# Substitutions in a minibinder against PatD

The target is the heterocyst frequency control protein PatD from Gloeothece.

Target sequence: MLPKSVRQAYHSLLKTLLILQQHLEAKEPDVTGLQAIFEEIEQIFAAKILPLTSLEAPLELPERWQSIQTEIHRDWRLLRTDFLFWRTSSQRATAKTRLTLLKSRLARLIDYCQILDGEDKNTGVD

Starting binder sequence: SNKEELEKNLRRSIRDLIYLQELFKYLEKLLEEKEKEGKSKENEKKIRKIKEMMKFLAREIKETEKEIERLKKRIKKA

Every structure and binding outcome here is a computed prediction, and none has been measured.

## p.Arg12Trp + p.Tyr19Trp + p.Glu63Val

This mutant is predicted to bind far more weakly than the starting binder, which remains the working design. Originally, binder Arg12 forms a salt bridge with target Glu71 and a hydrogen bond with target Tyr112, while binder Tyr19 hydrogen-bonds to target Asp82. Binder Glu63 only grazes the target. The mutant cannot be placed reliably, so crowding by tryptophan and lost polar bonds are only possible explanations.

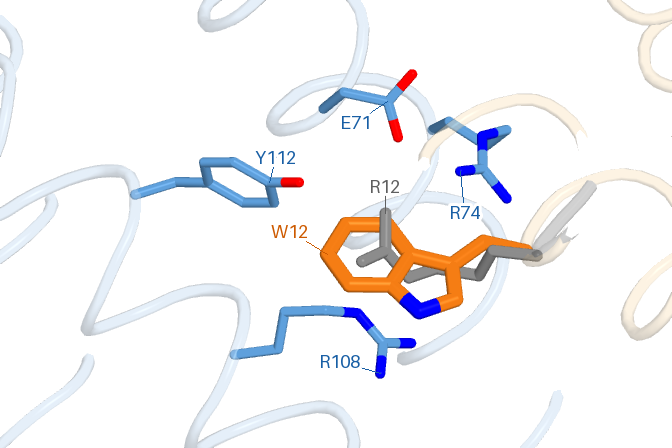
p.Arg12Trp, overlaid on the earlier pose near target Glu71, Arg74, Arg108 and Tyr112, with the old side chain gray, the new one orange and target residues blue. These views use one predicted model apiece and draw its polar contacts as dashes; the text counts only contacts that most of the models share.

## p.Glu5Met + p.Phe56Met

The predicted effect of this pair is negative. On the binder's second helix, Phe56 packs against target Thr81 and Leu84, but methionine keeps only Thr81. Binder Met5, on the first helix, merely brushes target Arg64 and Ser67. Losing the broad aromatic face is a plausible cost, though neither substitution is tested alone.

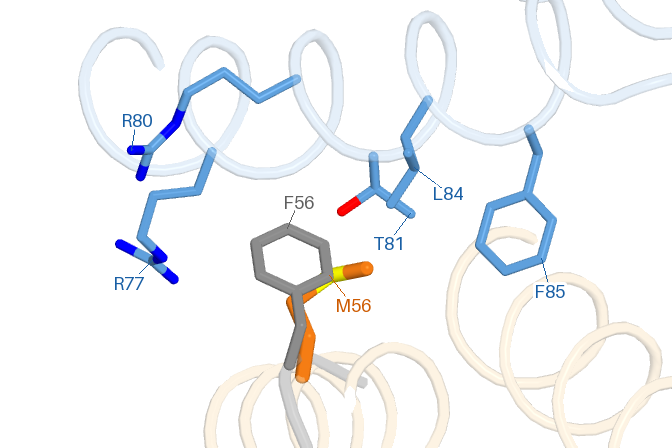
p.Phe56Met beside target Arg77, Arg80, Thr81, Leu84 and Phe85.

## p.Ser13Tyr + p.Tyr26Gln

Together these substitutions are predicted to diminish binding sharply. Binder Tyr13 gains packing against target Thr70, while position 26 gives up a light touch on target Phe85. Elsewhere, binder Asn9 leaves target Glu71 and binder Arg12 leaves target Arg108. These modest rearrangements do not readily explain so large a drop.

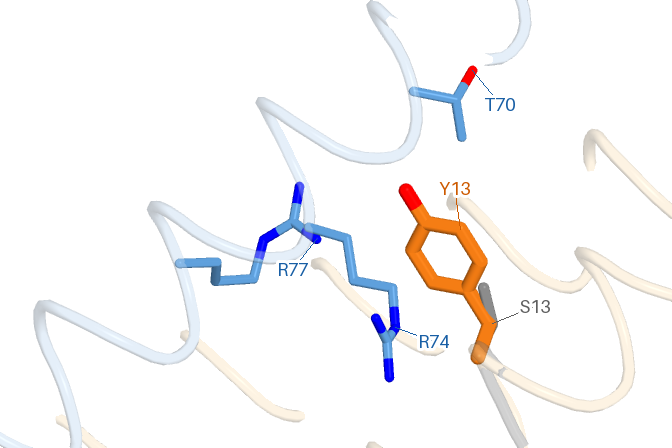
p.Ser13Tyr near target Thr70, Arg74 and Arg77, with the old binder overlaid on the new pose.

## p.Lys77Gln

Predicted binding is essentially unchanged, and the substitution is not kept. Neither lysine nor glutamine at this position, near the binder's C-terminus, holds a steady contact with the target. A salt bridge between binder Arg74 and target Glu63 disappears, apparently at little cost.

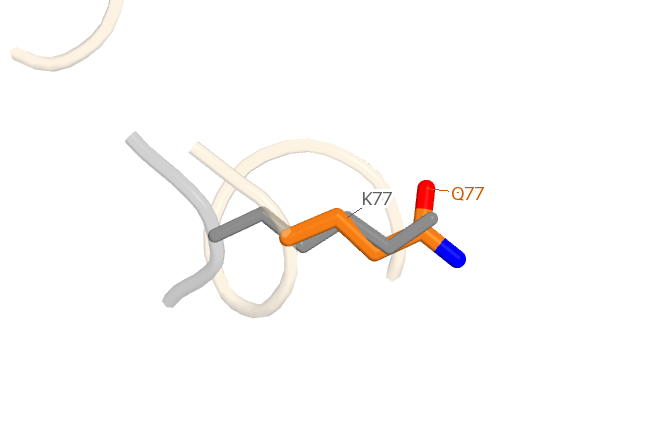
p.Lys77Gln, with no target residue close enough to draw.

## p.Leu27Met

This mutant is expected to be a weaker binder. Both leucine and methionine at binder position 27 pack against target Phe85, although binder Arg12 loses its hydrogen bond to target Tyr112. Branched leucine may fit the ring better than flexible methionine, but the local contacts do not reveal a difference.

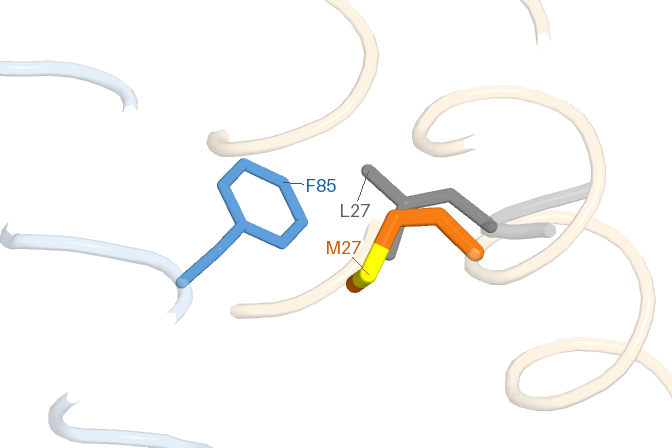
p.Leu27Met beside target Phe85.

## p.Leu23Ile

The predicted effect is strongly negative. Binder Leu23 also packs against target Phe85, and with isoleucine there is no dependable model of the complex. The two residues are isomers, but isoleucine branches closer to the backbone and suits a helix less well. This suggests that the site needs a particular shape as well as hydrophobicity.

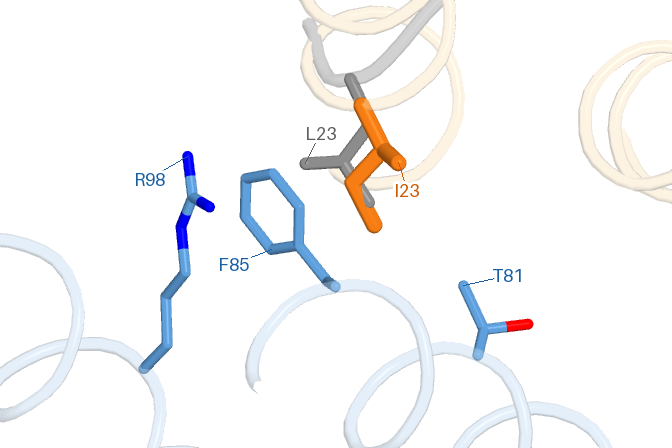
p.Leu23Ile near target Thr81, Phe85 and Arg98.

## p.Glu5Val + p.Glu60Leu

With these substitutions, the binder is predicted to bind much more weakly. Binder Glu5 has no steady target partner, whereas binder Glu60 packs against target Arg77 and forms a salt bridge with it. Leucine cannot pair with that charge, making position 60 the likelier cause, although the mutant's placement is too uncertain to inspect.

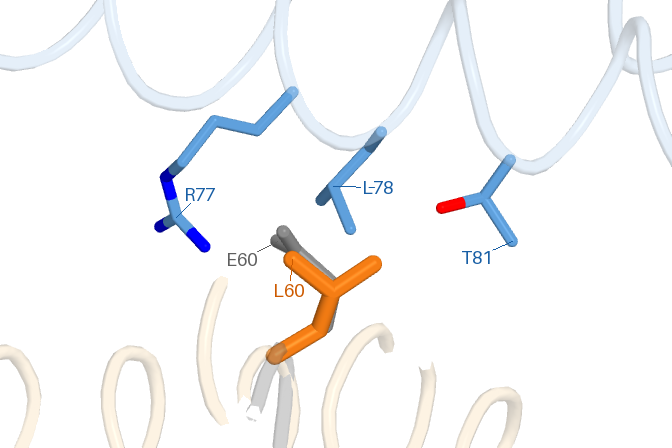
p.Glu60Leu, overlaid on the earlier pose near target Arg77, Leu78 and Thr81.

## p.Asn2Arg + p.Ser13Tyr + p.Glu63Tyr

This combination is predicted to boost binding and becomes the working design. Binder Arg2 forms a salt bridge with target Glu63, where asparagine had no steady contact. Binder Tyr13 packs against target Thr70 and Arg74, and binder Tyr63 against target Arg77, replacing residues that scarcely reached the target.

Tyrosine rings can lie along arginine side chains, which may suit this arginine-rich surface. No single substitution can take the credit, however, and p.Ser13Tyr fared poorly alongside p.Tyr26Gln.

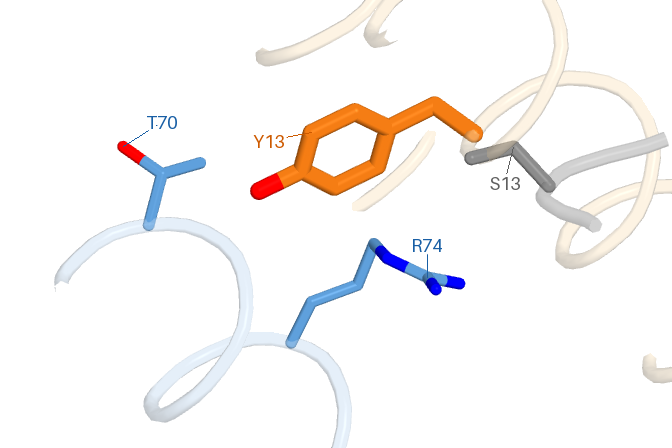
p.Ser13Tyr beside target Thr70 and Arg74.

## p.Arg12Asn + p.Glu22Gly

The mutant is predicted to bind more tightly, and both substitutions are carried forward. Binder Arg12 had a salt bridge with target Glu71 but sat close to the like charge of target Arg74. Neutral Asn12 hydrogen-bonds to that glutamate and still packs against that arginine. Binder Asn9 also gains hydrogen bonds to target Ser67 and Glu71.

Relief of charge repulsion is a reasonable inference. Binder position 22 has no steady target contact before or after, but an indirect contribution cannot be excluded.

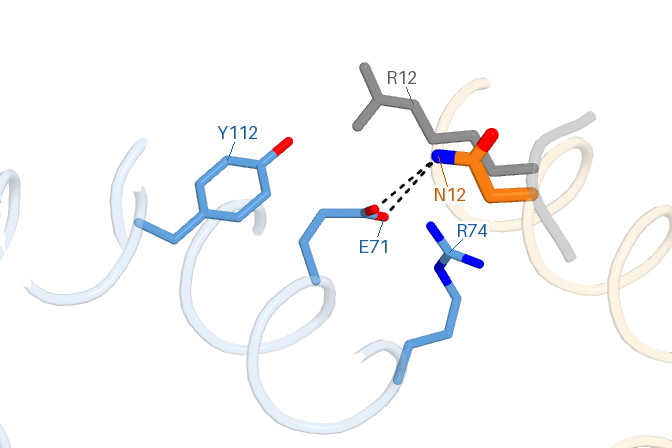
p.Arg12Asn near target Glu71, Arg74 and Tyr112.

## p.Arg2Met + p.Leu20Met + p.Leu27Ala

These substitutions are predicted to diminish binding. Binder position 20 loses its packing on target Leu78, position 27 no longer reaches target Phe85, and Met2 only skims target Glu63. Binder Tyr26 settles against the target's Phe85 ring, but binder Asn9 loses its hydrogen bonds. The lost leucine packing probably matters, though the effects cannot be separated.

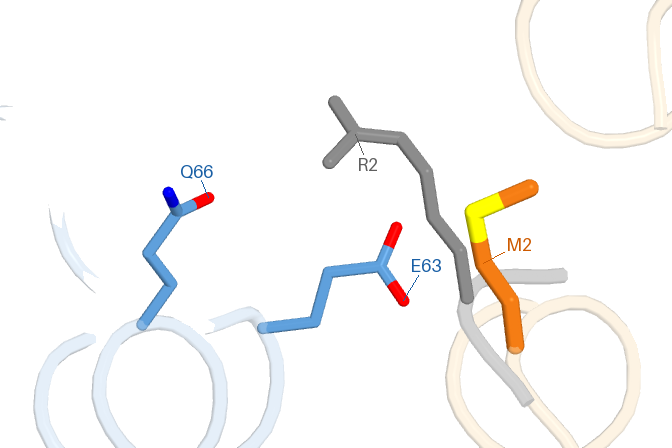
p.Arg2Met near target Glu63 and Gln66.

## p.Tyr19Thr + p.Leu20Ile

This pair is expected to give a far weaker binder. In the working design, Tyr19 and Leu20 both pack against target Leu78, and the tyrosine hydrogen-bonds to target Asp82. Threonine is probably too short to do the same, and both replacements branch near the backbone, which may strain the helix. No trustworthy pose is available to check either idea.

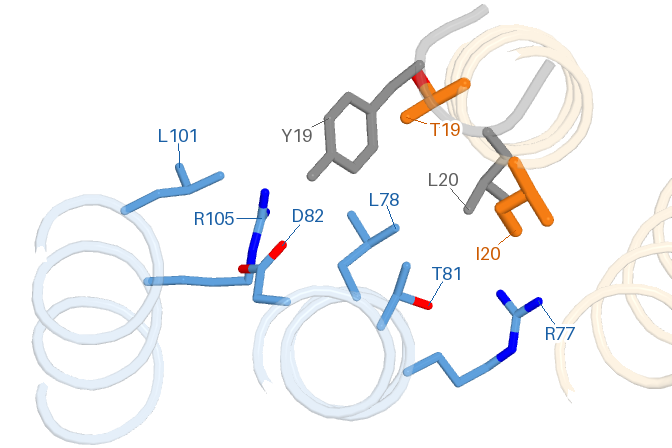
p.Tyr19Thr + p.Leu20Ile near target Arg77, Leu78, Thr81, Asp82, Leu101 and Arg105.

## p.Arg2Asn

Restoring the original asparagine has a roughly neutral predicted effect, so the working design retains Arg2. By this stage the arginine simply packs against target Glu63, and asparagine does likewise. A positive charge at this end of the binder therefore seems dispensable.

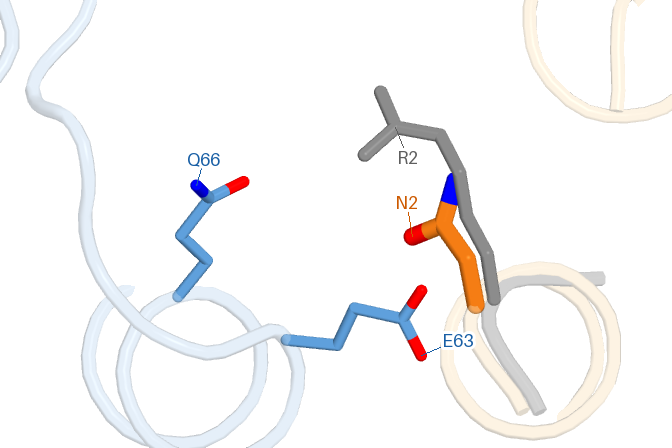
p.Arg2Asn near target Glu63 and Gln66.

## p.Phe56Leu + p.Glu60Leu + p.Tyr63Ser

The predicted effect is heavily negative. These residues line one face of the binder's second helix. Phe56 packs against target Arg80, Thr81 and Leu84, Glu60 forms salt bridges with target Arg77 and Arg80, and Tyr63 rests on target Arg77. Removing the rings and the charge together plausibly undermines this whole face, and the mutant finds no convincing position on the target.

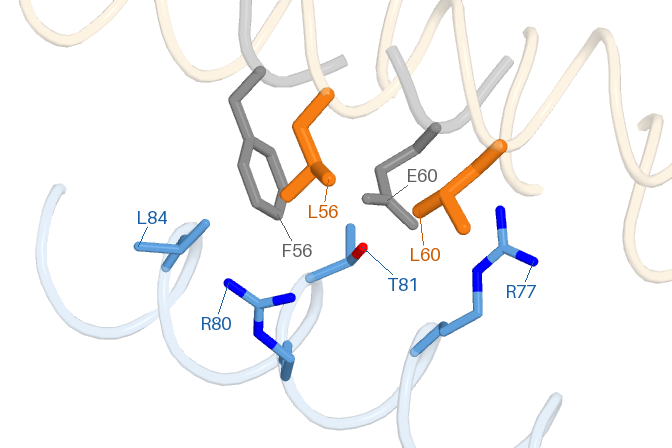
p.Phe56Leu + p.Glu60Leu near target Arg77, Arg80, Thr81 and Leu84.

## p.Asp16Phe + p.Leu27Ile + p.Lys49Trp

This mutant is predicted to bind far more weakly. Binder Asp16 sits against target Arg74 and Leu78, forming a salt bridge with the arginine, and phenylalanine may be too large for that spot. Isoleucine could also disturb the binder's packing on target Phe85, while binder Lys49 only grazes target Thr88. Without a reliable pose, the cause stays open.

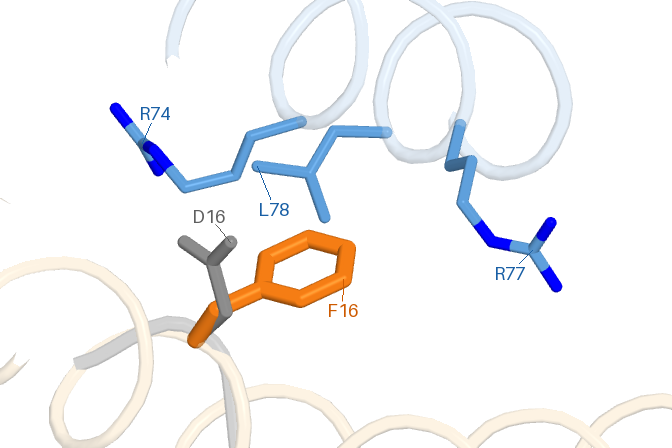
p.Asp16Phe, overlaid on the earlier pose near target Arg74, Arg77 and Leu78.

## p.Leu23His + p.Glu60Gln

The pair is predicted to diminish binding greatly. Histidine puts a polar ring where binder Leu23 packed against target Phe85. Glutamine keeps the shape of binder Glu60 but lacks the charge that paired with target Arg77 and Arg80. Either could be responsible, and the modelled complex is too uncertain to tell.

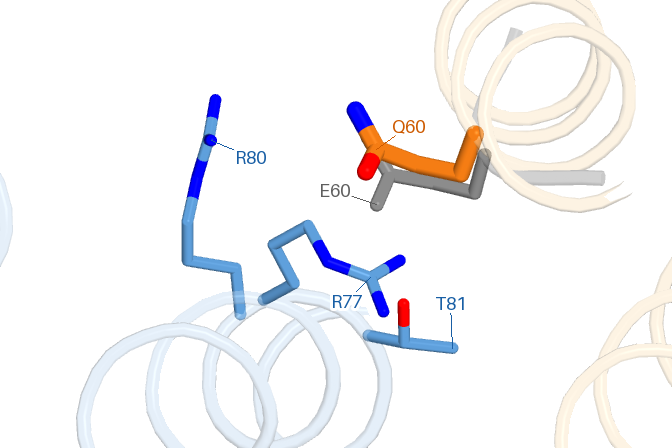
p.Glu60Gln near target Arg77, Arg80 and Thr81.

## p.Tyr26Arg + p.Phe56Val + p.Glu60Pro

This mutant is expected to be a much weaker binder. No credible pose emerges, but the chemistry suggests reasons. Valine offers less packing surface than binder Phe56, and proline both removes the charge of binder Glu60 and tends to break helices. Arginine also replaces binder Tyr26, which lightly touched target Phe85.

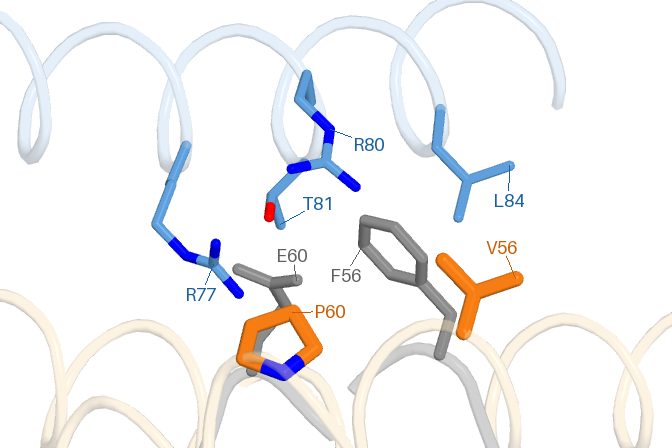
p.Phe56Val + p.Glu60Pro, overlaid on the earlier pose near target Arg77, Arg80, Thr81 and Leu84.

## p.Asp16Lys

The predicted effect of this charge reversal is strongly negative. Binder Asp16 paired with target Arg74, whereas lysine would bring a longer, positive side chain up against it. Repulsion, crowding or both may explain why the mutant cannot be placed with confidence.

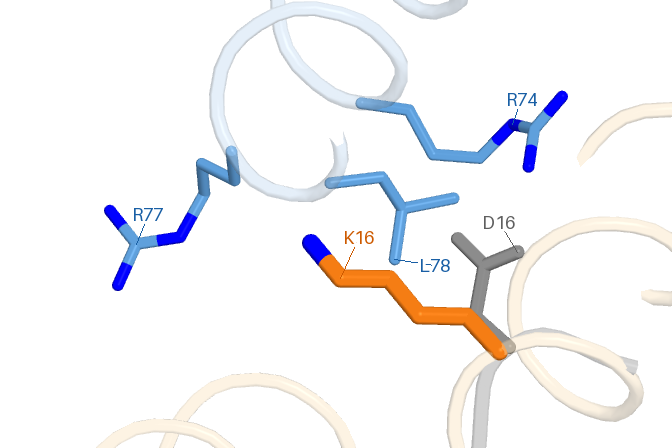
p.Asp16Lys, overlaid on the earlier pose near target Arg74, Arg77 and Leu78.

## p.Asp16Ser

This mutant is predicted to bind more tightly and becomes the working design. Binder Ser16 trades the salt bridge with target Arg74 for a hydrogen bond and keeps the packing on target Leu78. The backbone of binder Asn12 now also hydrogen-bonds to target Arg74, and binder Asn9 bonds to the backbone of target Ser67.

A negative charge is thus unnecessary here. Taken with the phenylalanine and lysine mutants, the result suggests that a small polar residue lets the helix seat better.

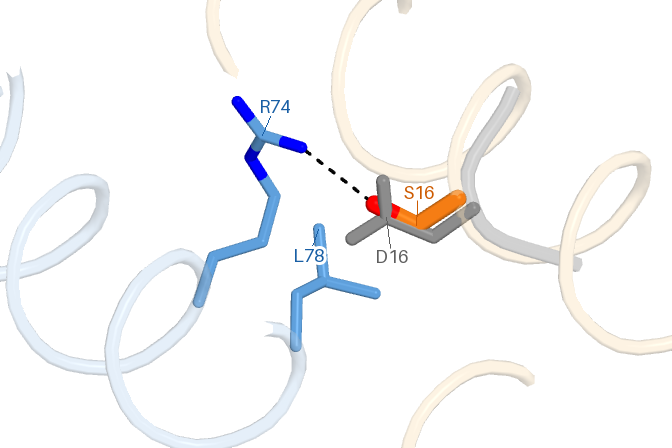
p.Asp16Ser beside target Arg74 and Leu78.

## The resulting design

The best design overall carries p.Asn2Arg + p.Arg12Asn + p.Ser13Tyr + p.Asp16Ser + p.Glu22Gly + p.Glu63Tyr. It is predicted to bind far more tightly than the starting binder, and its interface is modelled with confidence.

Final binder sequence: SRKEELEKNLRNYIRSLIYLQGLFKYLEKLLEEKEKEGKSKENEKKIRKIKEMMKFLAREIKYTEKEIERLKKRIKKA

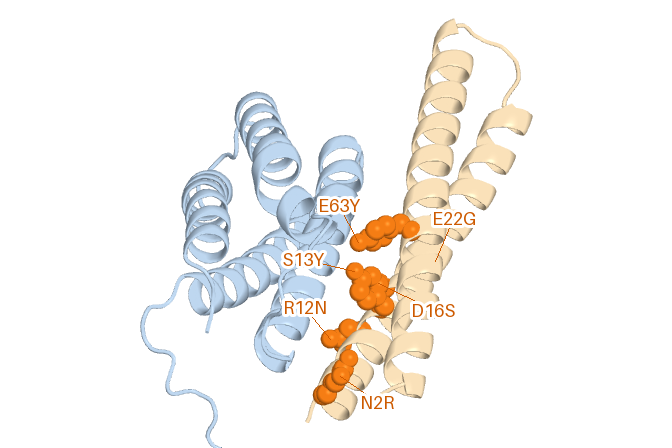
The final complex, with the target pale blue, the binder pale orange and side chains that differ from the start as orange spheres.

## What PatD wants from a binder

The predictions favor close hydrophobic packing around target Leu78, Leu84 and Phe85. Binder Leu20, Leu23 and Leu27 provide it from the first helix, and Met53, Phe56 and Leu57 from the second, although positions 53 and 57 are untested. Leucine is preferred at 23 and 27, where even a conservative substitution alone weakens predicted binding. Binder Tyr19 combines packing with a hydrogen bond to target Asp82.

Around target Ser67, Glu71 and Arg74, the models favor compact, neutral hydrogen-bonding residues: binder Asn9, Asn12 and Ser16. Target Arg77 and Arg80 appear to want an acidic partner at binder position 60, though every replacement there came with other substitutions. Tyrosines at binder positions 13 and 63 pack against target arginines, but their individual contributions are unresolved. Binder positions 2 and 77 seem tolerant.

The predictions argue against bulk or positive charge facing target Arg74 from position 16, against losing the charge at 60 or the rings at 19 and 56, and against reshaping the leucines that meet target Leu78 and Phe85.